The target is an AlpA family phage regulatory protein from Lactiplantibacillus: MQVVSIKKNPKYQAGGQPKKWLKGVELAAEWNVSPSTISNLARREDFPLPSDVALGARQYNWAEVSRWRAEENKRKQDRRK

The starting binder is a nanobody (VHH): QWQLVESGGGLVQAGGSLRLSCTASGFTREILIMGWYRQTAGNEREWVAFIFSNGGTVYADSVKGRFTISRDNAKNTVYLQMNSLKPEDTAVYYCATWVAISGGNNRYWGQGTPVTVSS

Folding the sequences together gives this model.
């Protein structure tokens, strides 16, 4: 069976790091979630995913969202207990 | 129209403390996130800390345990208490807010307040 997945774009800088600024679909690919998951996180009022809009396009800073995700995971883990 | 006014920067000895503040006014939509960035000459602005309207906080690894972000929602003011300052904390510190818009949020910048930490 052939597994169809959203493949990561080859937009890494030298040294294998992701781009500093990602579109929602690129971030979705990095996190292995749907693009709608990313947009829903940006829309919510409680602990929203921080974003920036430039020239009508929504983009995400990799360092910021990575740290946001670490804290979101911790928040979910704490609520589970 | 809208304004972000930073204060509290200055010159301090290593090991010392400073408290930055930033007051937001004139925004017509909800302020969801307030935060701080910093920038050294020749480099891009780097994230320092965020605080969310529900009180949640997120810190960069380089400042965890030394810096504390807090927020007074009644005054639309964010604070950054910077303790145990090091020379590498020398930068221009920028206040930022994320305001609700259709489809999510967007970031707005203050003018910056310089901080110099001498050894």
């Amino acid at each position: 069976m052939q597994v169809v997945s959203i493949k990561k774009n080859p937009k890494y800088q030298a040294g294998g790091q992701p781009k500093k600024w990602l579109k929602g679909v690129e971030l979705a690919a990095e996190w292995n979630v749907s693009p709608s998951t990313i947009s829903n996180l940006a829309r919510r009022e409680d602990f929203p995913l921080p974003s920036d809009v430039a020239l009508g396009a929504r983009q995400y800073n990799w360092a910021e969202v990575s740290r946001w995700r670490a804290e979101e995971n911790k928040r979910k883990q704490d609520r589970r207990k | 129209q809208w304004q972000l006014v930073e204060s509290g920067g200055g010159l301090v000895q290593a090991g010392g403390s400073l408290r930055l503040s930033c007051t937001a006014s004139g925004f017509t939509r909800e302020i969801l996130i307030m935060g701080w960035y910093r920038q050294t000459a020749g480099n891009e602005r780097e994230w320092v800390a965020f605080i969310f309207s529900n009180g949640g906080t997120v810190y960069a690894d380089s400042v965890k345990g030394r810096f504390t972000i807090s927020r007074d929602n009644a005054k639309n003011t964010v604070y950054l208490q910077m303790n145990s300052l090091k020379p590498e904390d020398t930068a221009v510190y920028y206040c930022a807010t994320w305001v609700a818009i259709s489809g999510g949020n967007n970031r707005y910048w203050g003018q910056g307040t310089p901080v110099t930490v001498s050894s």

The site centers on a target loop with the nonpolar residues Phe47, Pro48, Leu49 and Pro50, flanked by acidic Glu45 and Asp46 and by Ser51. Target strands contribute Asp52, Val53 and Arg58, while helices supply Ala42, Arg43, Glu64, Arg67, Trp68, Glu71 and Arg75. Residues are numbered sequentially along each chain, not by an antibody scheme. All structures and effects on binding here are computed predictions, not measurements.

Q: The first round makes G104Y in the binder's CDR3. What does a large ring do in place of glycine?

A: Predicted binding is essentially unchanged, so the starting design stays. Gly104 only grazes the target's Ala42, Arg43 and Arg58, whereas Tyr104 rests against them. Binder Asn106 gains a hydrogen bond to Arg58 but leaves target Val53, and binder Gly103 loses its backbone bond to Arg58. Gains and losses may cancel.

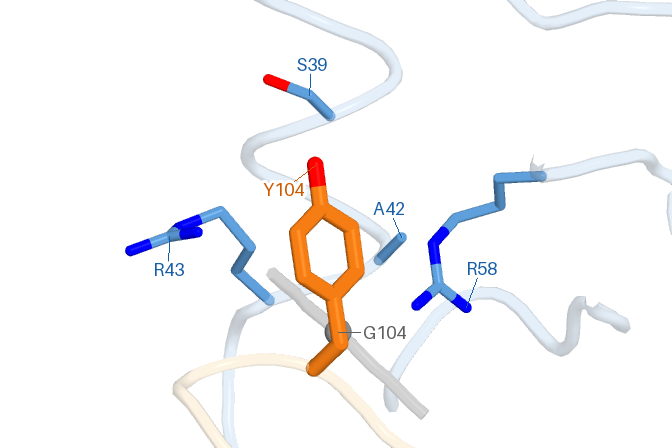
G104Y, with the old side chain gray, the new one orange, and target Ser39, Ala42, Arg43 and Arg58 blue. In every panel, a dashed line is a polar contact in that particular model; the text goes by what most predictions agree on, which may be fewer bonds.

Q: How does tyrosine fare nearby in CDR3, as S102Y?

A: It scores level with the starting design and is not kept. Serine and tyrosine alike only brush target Arg58, so the ring adds no real contact.

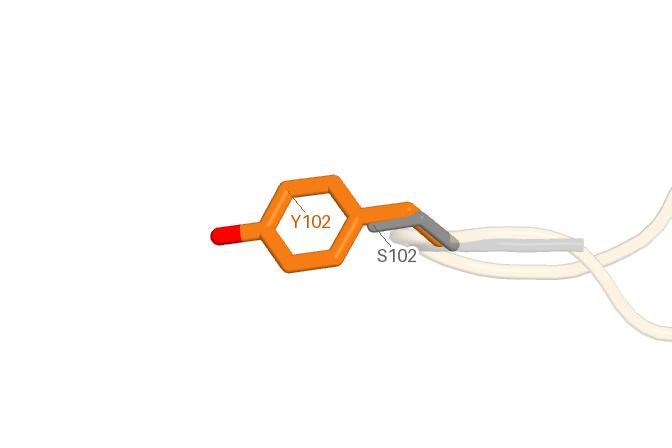
S102Y, with no target residue near enough to draw.

Q: What happens when N105Y replaces a CDR3 amide with the same ring?

A: Predicted binding is greatly reduced, and Asn105 stays. This asparagine hydrogen-bonds to the target backbone at Ala42, Leu49 and Ser51 and to the Ser51 side chain, while its own backbone bonds to Ser51 and Arg58. The tyrosine variant cannot be placed reliably on the target, plausibly because a bulky ring cannot fit this polar network.

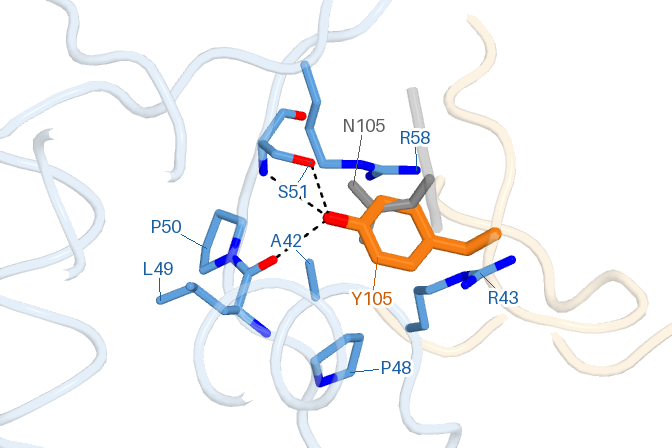
N105Y among target residues including Ala42, Leu49, Ser51 and Arg58.

Q: G56I gives CDR2 a branched, nonpolar side chain. What follows?

A: The modelled interaction gets stronger, making this the best design so far. Glycine has no lasting contact, but isoleucine reaches the target's Phe47, Glu71 and Arg75. It probably helps by covering the ring and the hydrocarbon stems of the charged residues.

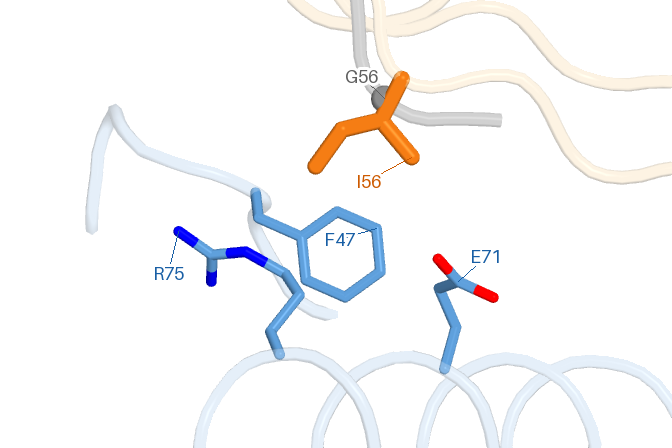
G56I beside target Phe47, Glu71 and Arg75.

Q: With Ile56 in place, does adding a methyl group to CDR3 through G103A matter?

A: The calculation has no real preference, so glycine remains. The backbone hydrogen bond from Gly103 to target Arg58 gives way to glancing contact with Arg43 and Arg58, suggesting that this bond alone is dispensable.

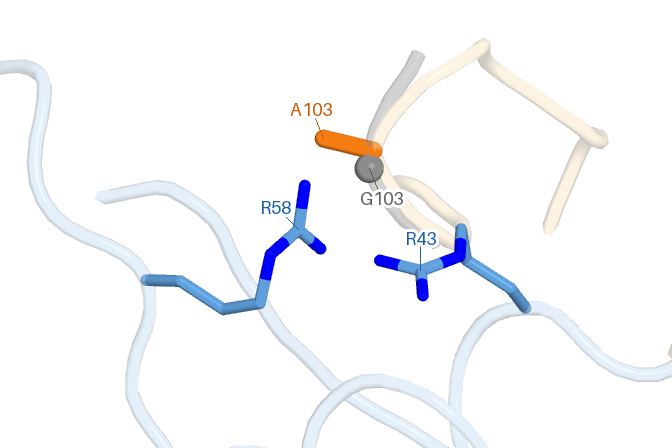
G103A near target Arg43 and Arg58.

Q: What about a negative charge at that position, G103D?

A: Predicted binding is about the same, and the mutation is left out. Aspartate preserves the backbone bond to target Arg58 but forms no salt bridge with the nearby arginines.

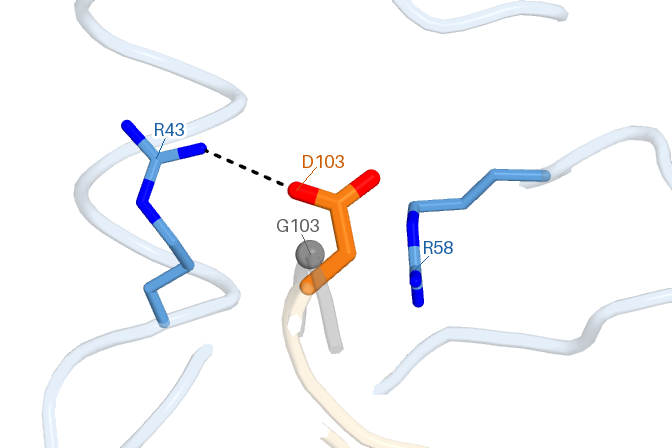
G103D with target Arg43 and Arg58.

Q: F52M exchanges a CDR2 ring for a flexible chain. How does it compare?

A: It scores below the best design so far. Phe52 lies against the target's Phe47, Pro48 and Trp68; methionine retains only Phe47, and binder Ile56 loses touch with target Glu71. A slender chain seems to cover this patch less well than a flat ring.

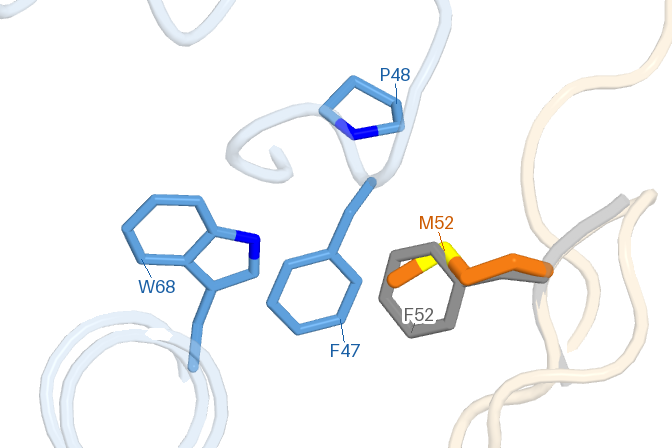
F52M facing target Phe47, Pro48 and Trp68.

Q: And if that side chain is branched, as in F52I?

A: This mutation is disfavored by the calculation too. Isoleucine meets target Phe47 and Pro48 but not Trp68. Although binder Ile101 gains contact with target Val53, the binder's Ile33, Phe50 and Ile56 lose packing against Pro50, Glu64 and Phe47, respectively. Being hydrophobic is apparently not enough at position 52.

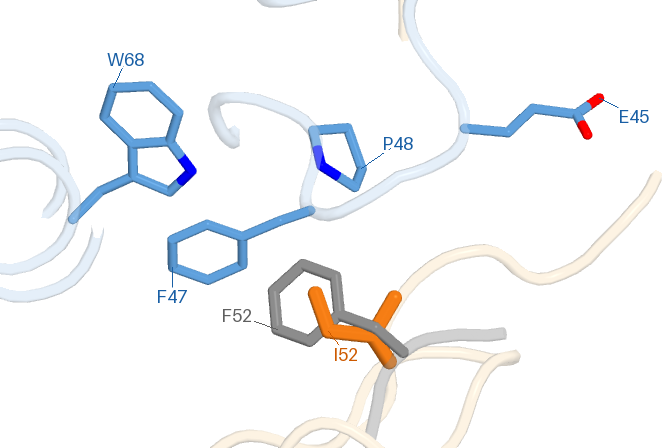
F52I with target Glu45, Phe47, Pro48 and Trp68.

Q: I56D puts an acid into CDR2. What is the effect?

A: The modelled interaction gets weaker, so Ile56 is retained. Aspartate still touches target Phe47 and forms a salt bridge with Arg75, but gives up packing against Glu71 and Arg75. Added contacts from binder Phe50 and Val58 do not make up the difference. The bridge may not repay the cost of drawing a charge out of water.

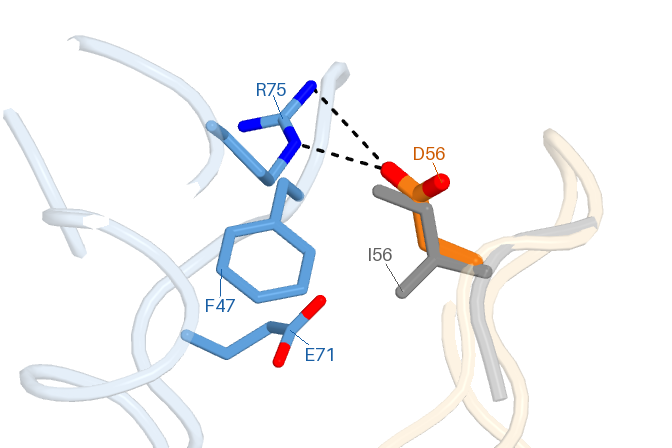
I56D beside target Phe47, Glu71 and Arg75.

Q: This round reverses a charge in CDR1 with E30K. How does the design respond?

A: Predicted binding is improved, and Lys30 is carried forward. Glu30 sits near the target's Glu45, where like charges should repel. Lysine makes a salt bridge instead, and binder Leu32 also settles against Glu45. Turning repulsion into attraction is the likely benefit.

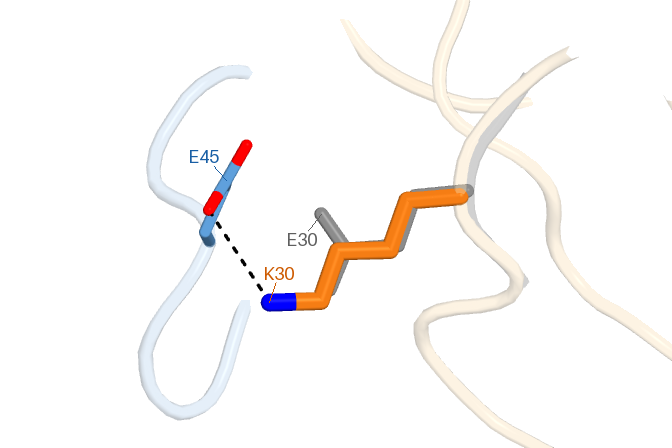
E30K opposite target Glu45.

Q: What comes of adding a hydroxyl to a CDR2 ring through F52Y?

A: The variant scores above the best design so far and takes its place. Tyrosine keeps contact with target Phe47 and Pro48, though not with Trp68. Alongside methionine and isoleucine, this suggests a preference for an aromatic ring, but the contacts do not explain the hydroxyl's advantage.

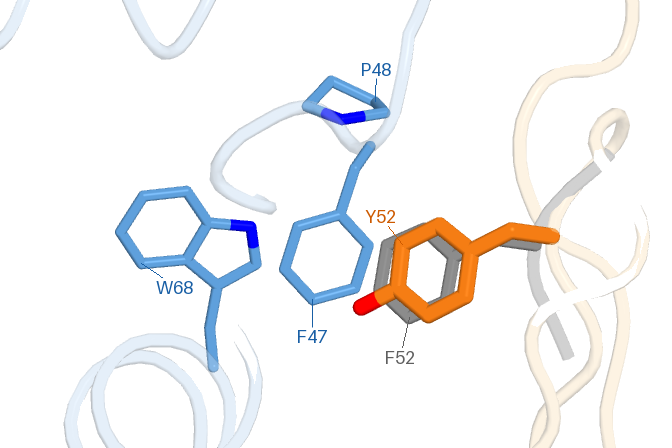
F52Y facing target Phe47, Pro48 and Trp68.

Q: On the design with Lys30, Tyr52 and Ile56, what does G103R do in CDR3?

A: Predicted binding is reduced, so Gly103 stays. Position 103 keeps its backbone bond to target Arg58, but binder Ser102, whose backbone by now also bonds to Arg58, loses that link. A long, positive side chain near the target's arginines may unsettle the loop.

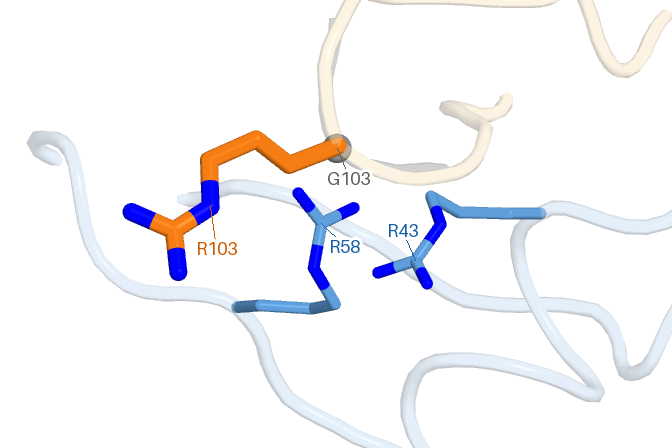
G103R near target Arg43 and Arg58.

Q: N105S shortens a CDR3 side chain while keeping it polar. Where does it rank?

A: It scores below the best design so far, and asparagine is kept. Serine preserves the hydrogen bonds with target Ser51 and Arg58 but loses those to the backbone of Ala42 and Leu49. Elsewhere, binder Leu32 leaves target Glu45 and binder Ile33 picks up target Pro50. Serine seems too short to span the network, just as tyrosine seems too large to enter it.

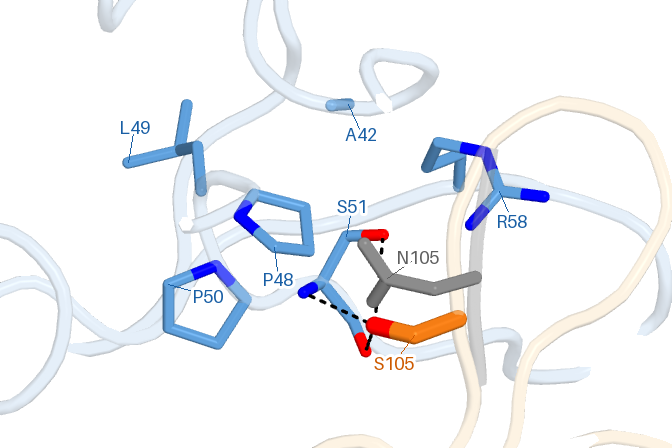
N105S among target residues including Ala42, Leu49, Ser51 and Arg58.

Q: What is the result of placing an acid in CDR3 through G104D?

A: The modelled interaction gets much weaker, so Gly104 remains. Where glycine makes only light contact, aspartate forms a salt bridge with target Arg58, and binder Trp47 and Phe50 add packing elsewhere. However, binder Ser102 and Gly103 both lose their backbone bonds to Arg58, and Asn105 loses its bond to target Leu49. Since tyrosine is tolerated here in the starting design, size is an unlikely cause; the new charge pair may pull the surrounding hydrogen bonds out of alignment.

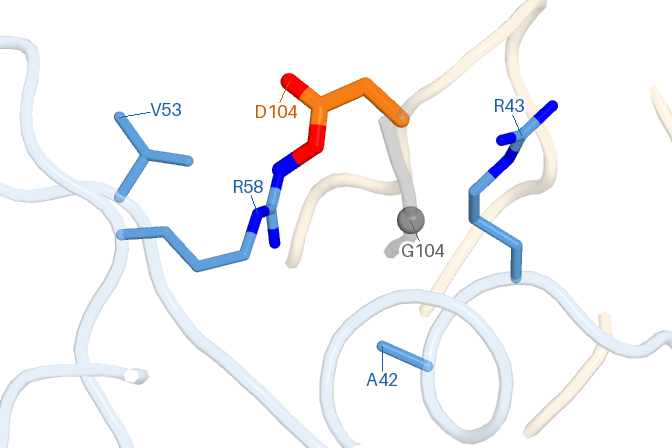
G104D with target Ala42, Arg43, Val53 and Arg58.

Q: How does an uncharged ring do one position earlier, as G103Y?

A: It scores far below the best design so far. Tyrosine keeps glycine's backbone bond to target Arg58 and also leans on that residue, yet binder Ser102 again loses its bond. Since alanine and aspartate are tolerated, albeit in an earlier design, while arginine and tyrosine are not, bulk is a likelier problem than charge alone.

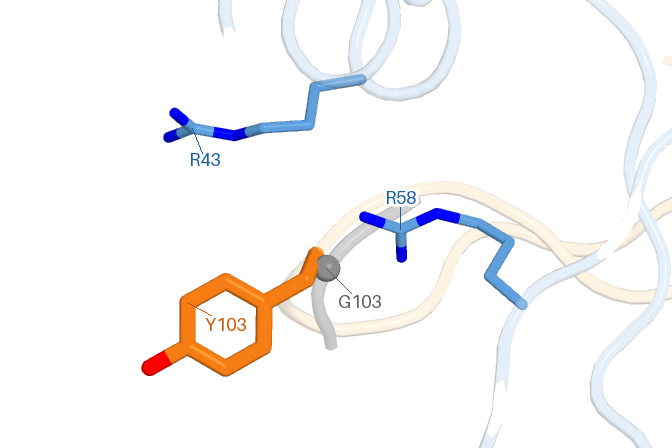
G103Y near target Arg43 and Arg58.

Q: S102R brings a long, positive side chain into CDR3. What changes?

A: Predicted binding holds steady, and Ser102 stays. Arginine makes the same backbone hydrogen bond to target Arg58 as serine does. With tyrosine also neutral here, the side chain at this position appears to play little part in the interface.

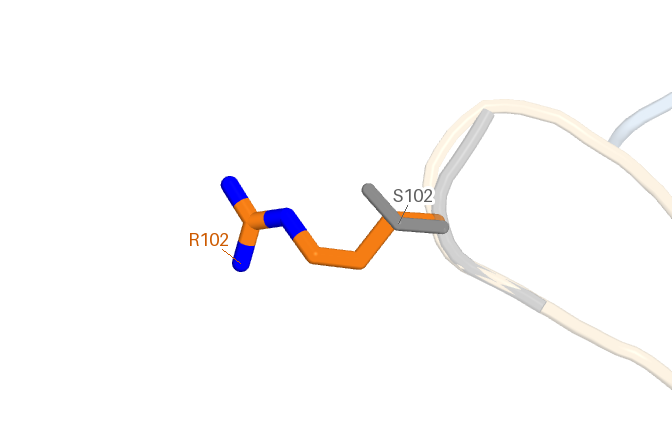
S102R, with no target residue close enough to be shown.

Q: How does the design take N106V, which trades a CDR3 amide for a nonpolar branch?

A: The mutation is strongly disfavored by the calculation and is dropped. Asn106 both rests on target Val53 and hydrogen-bonds to its backbone, whereas valine keeps only the packing. Binder Ser102 also loses its bond to target Arg58, and extra contacts from binder Ile33, Phe50 and Tyr52 do not compensate. The amide probably helps fasten the loop to the target strand, which a hydrocarbon side chain cannot do in the same way.

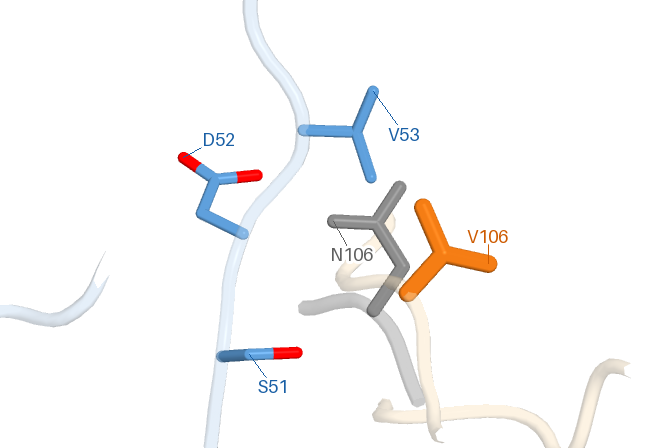
N106V beside target Ser51, Asp52 and Val53.

Q: F50S swaps a CDR2 ring for a small polar side chain. What is the outcome?

A: Predicted binding is improved, and this becomes the best design so far. By this stage binder Phe50 only skims the target's Glu64 and Arg67, and serine has no lasting contact at all. The gains appear in neighboring binder residues: Tyr52 now reaches target Trp68, and Trp98 lies against target Glu64. Removing an underused ring may give these two room to settle.

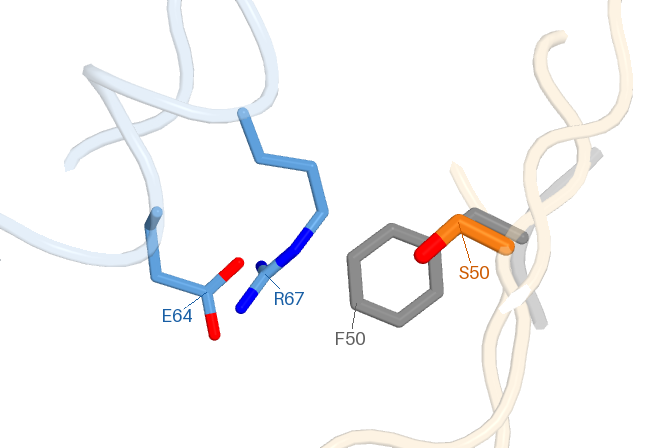
F50S near target Glu64 and Arg67.

Q: With Ser50 included, what does trimming one carbon from CDR3 through I101V do?

A: The variant scores about even with the best design so far, so Ile101 is retained. Isoleucine just grazes target Val53 and Arg58, and valine grazes only Arg58. There seems to be little contact here to lose.

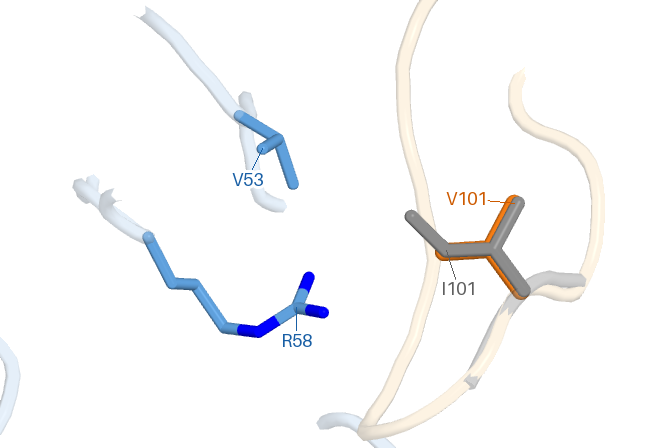
I101V with target Val53 and Arg58.

The best design overall combines E30K, F50S, F52Y and G56I. It scores far above the starting design, and its interface is predicted with confidence.

Its sequence is: QWQLVESGGGLVQAGGSLRLSCTASGFTRKILIMGWYRQTAGNEREWVASIYSNGITVYADSVKGRFTISRDNAKNTVYLQMNSLKPEDTAVYYCATWVAISGGNNRYWGQGTPVTVSS

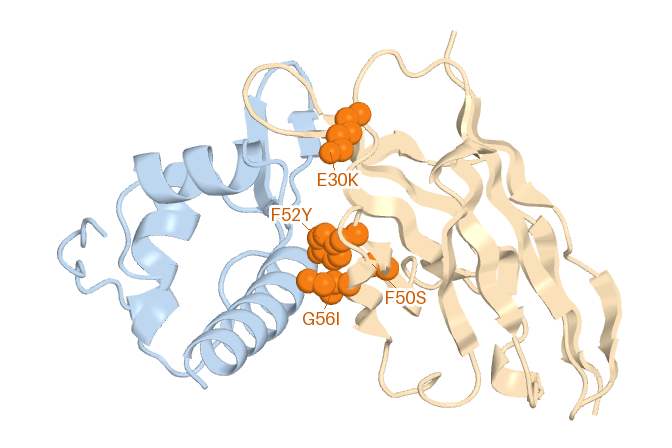
The whole final complex, with the target pale blue, the binder pale orange, and the side chains that differ from the start as orange spheres.

The predictions favor a binder that covers the target's nonpolar patch around Phe47, Pro48, Pro50 and Trp68. That calls for an aromatic ring at binder position 52, with tyrosine ahead of phenylalanine, and a nonpolar side chain such as isoleucine at 56. Binder Leu32, Ile33 and Trp98 complete the cover, though no round varies them, and a small serine at 50 appears to leave room for the neighboring rings.

On the polar side, the calculation prefers asparagine at binder positions 105 and 106, where the amides hydrogen-bond to the target backbone, and lysine at 30, opposite target Glu45. The model also shows untested links from binder Arg107 to target Asp52 and Glu64, from binder Tyr37 to target Glu64, from binder Asn54 to target Asp46, and from binder Glu44 to target Lys20. Binder positions 101 and 102 accept the substitutions tried, and nothing tried at 103 or 104 beats glycine.

The predictions count against an acid at binder position 30, 56 or 104, a bulky side chain at 103, an aliphatic one at 52, and the loss of the amide at 105 or 106. A new salt bridge is favored where it replaces a repulsion, but not where it comes at the expense of packing or backbone hydrogen bonds.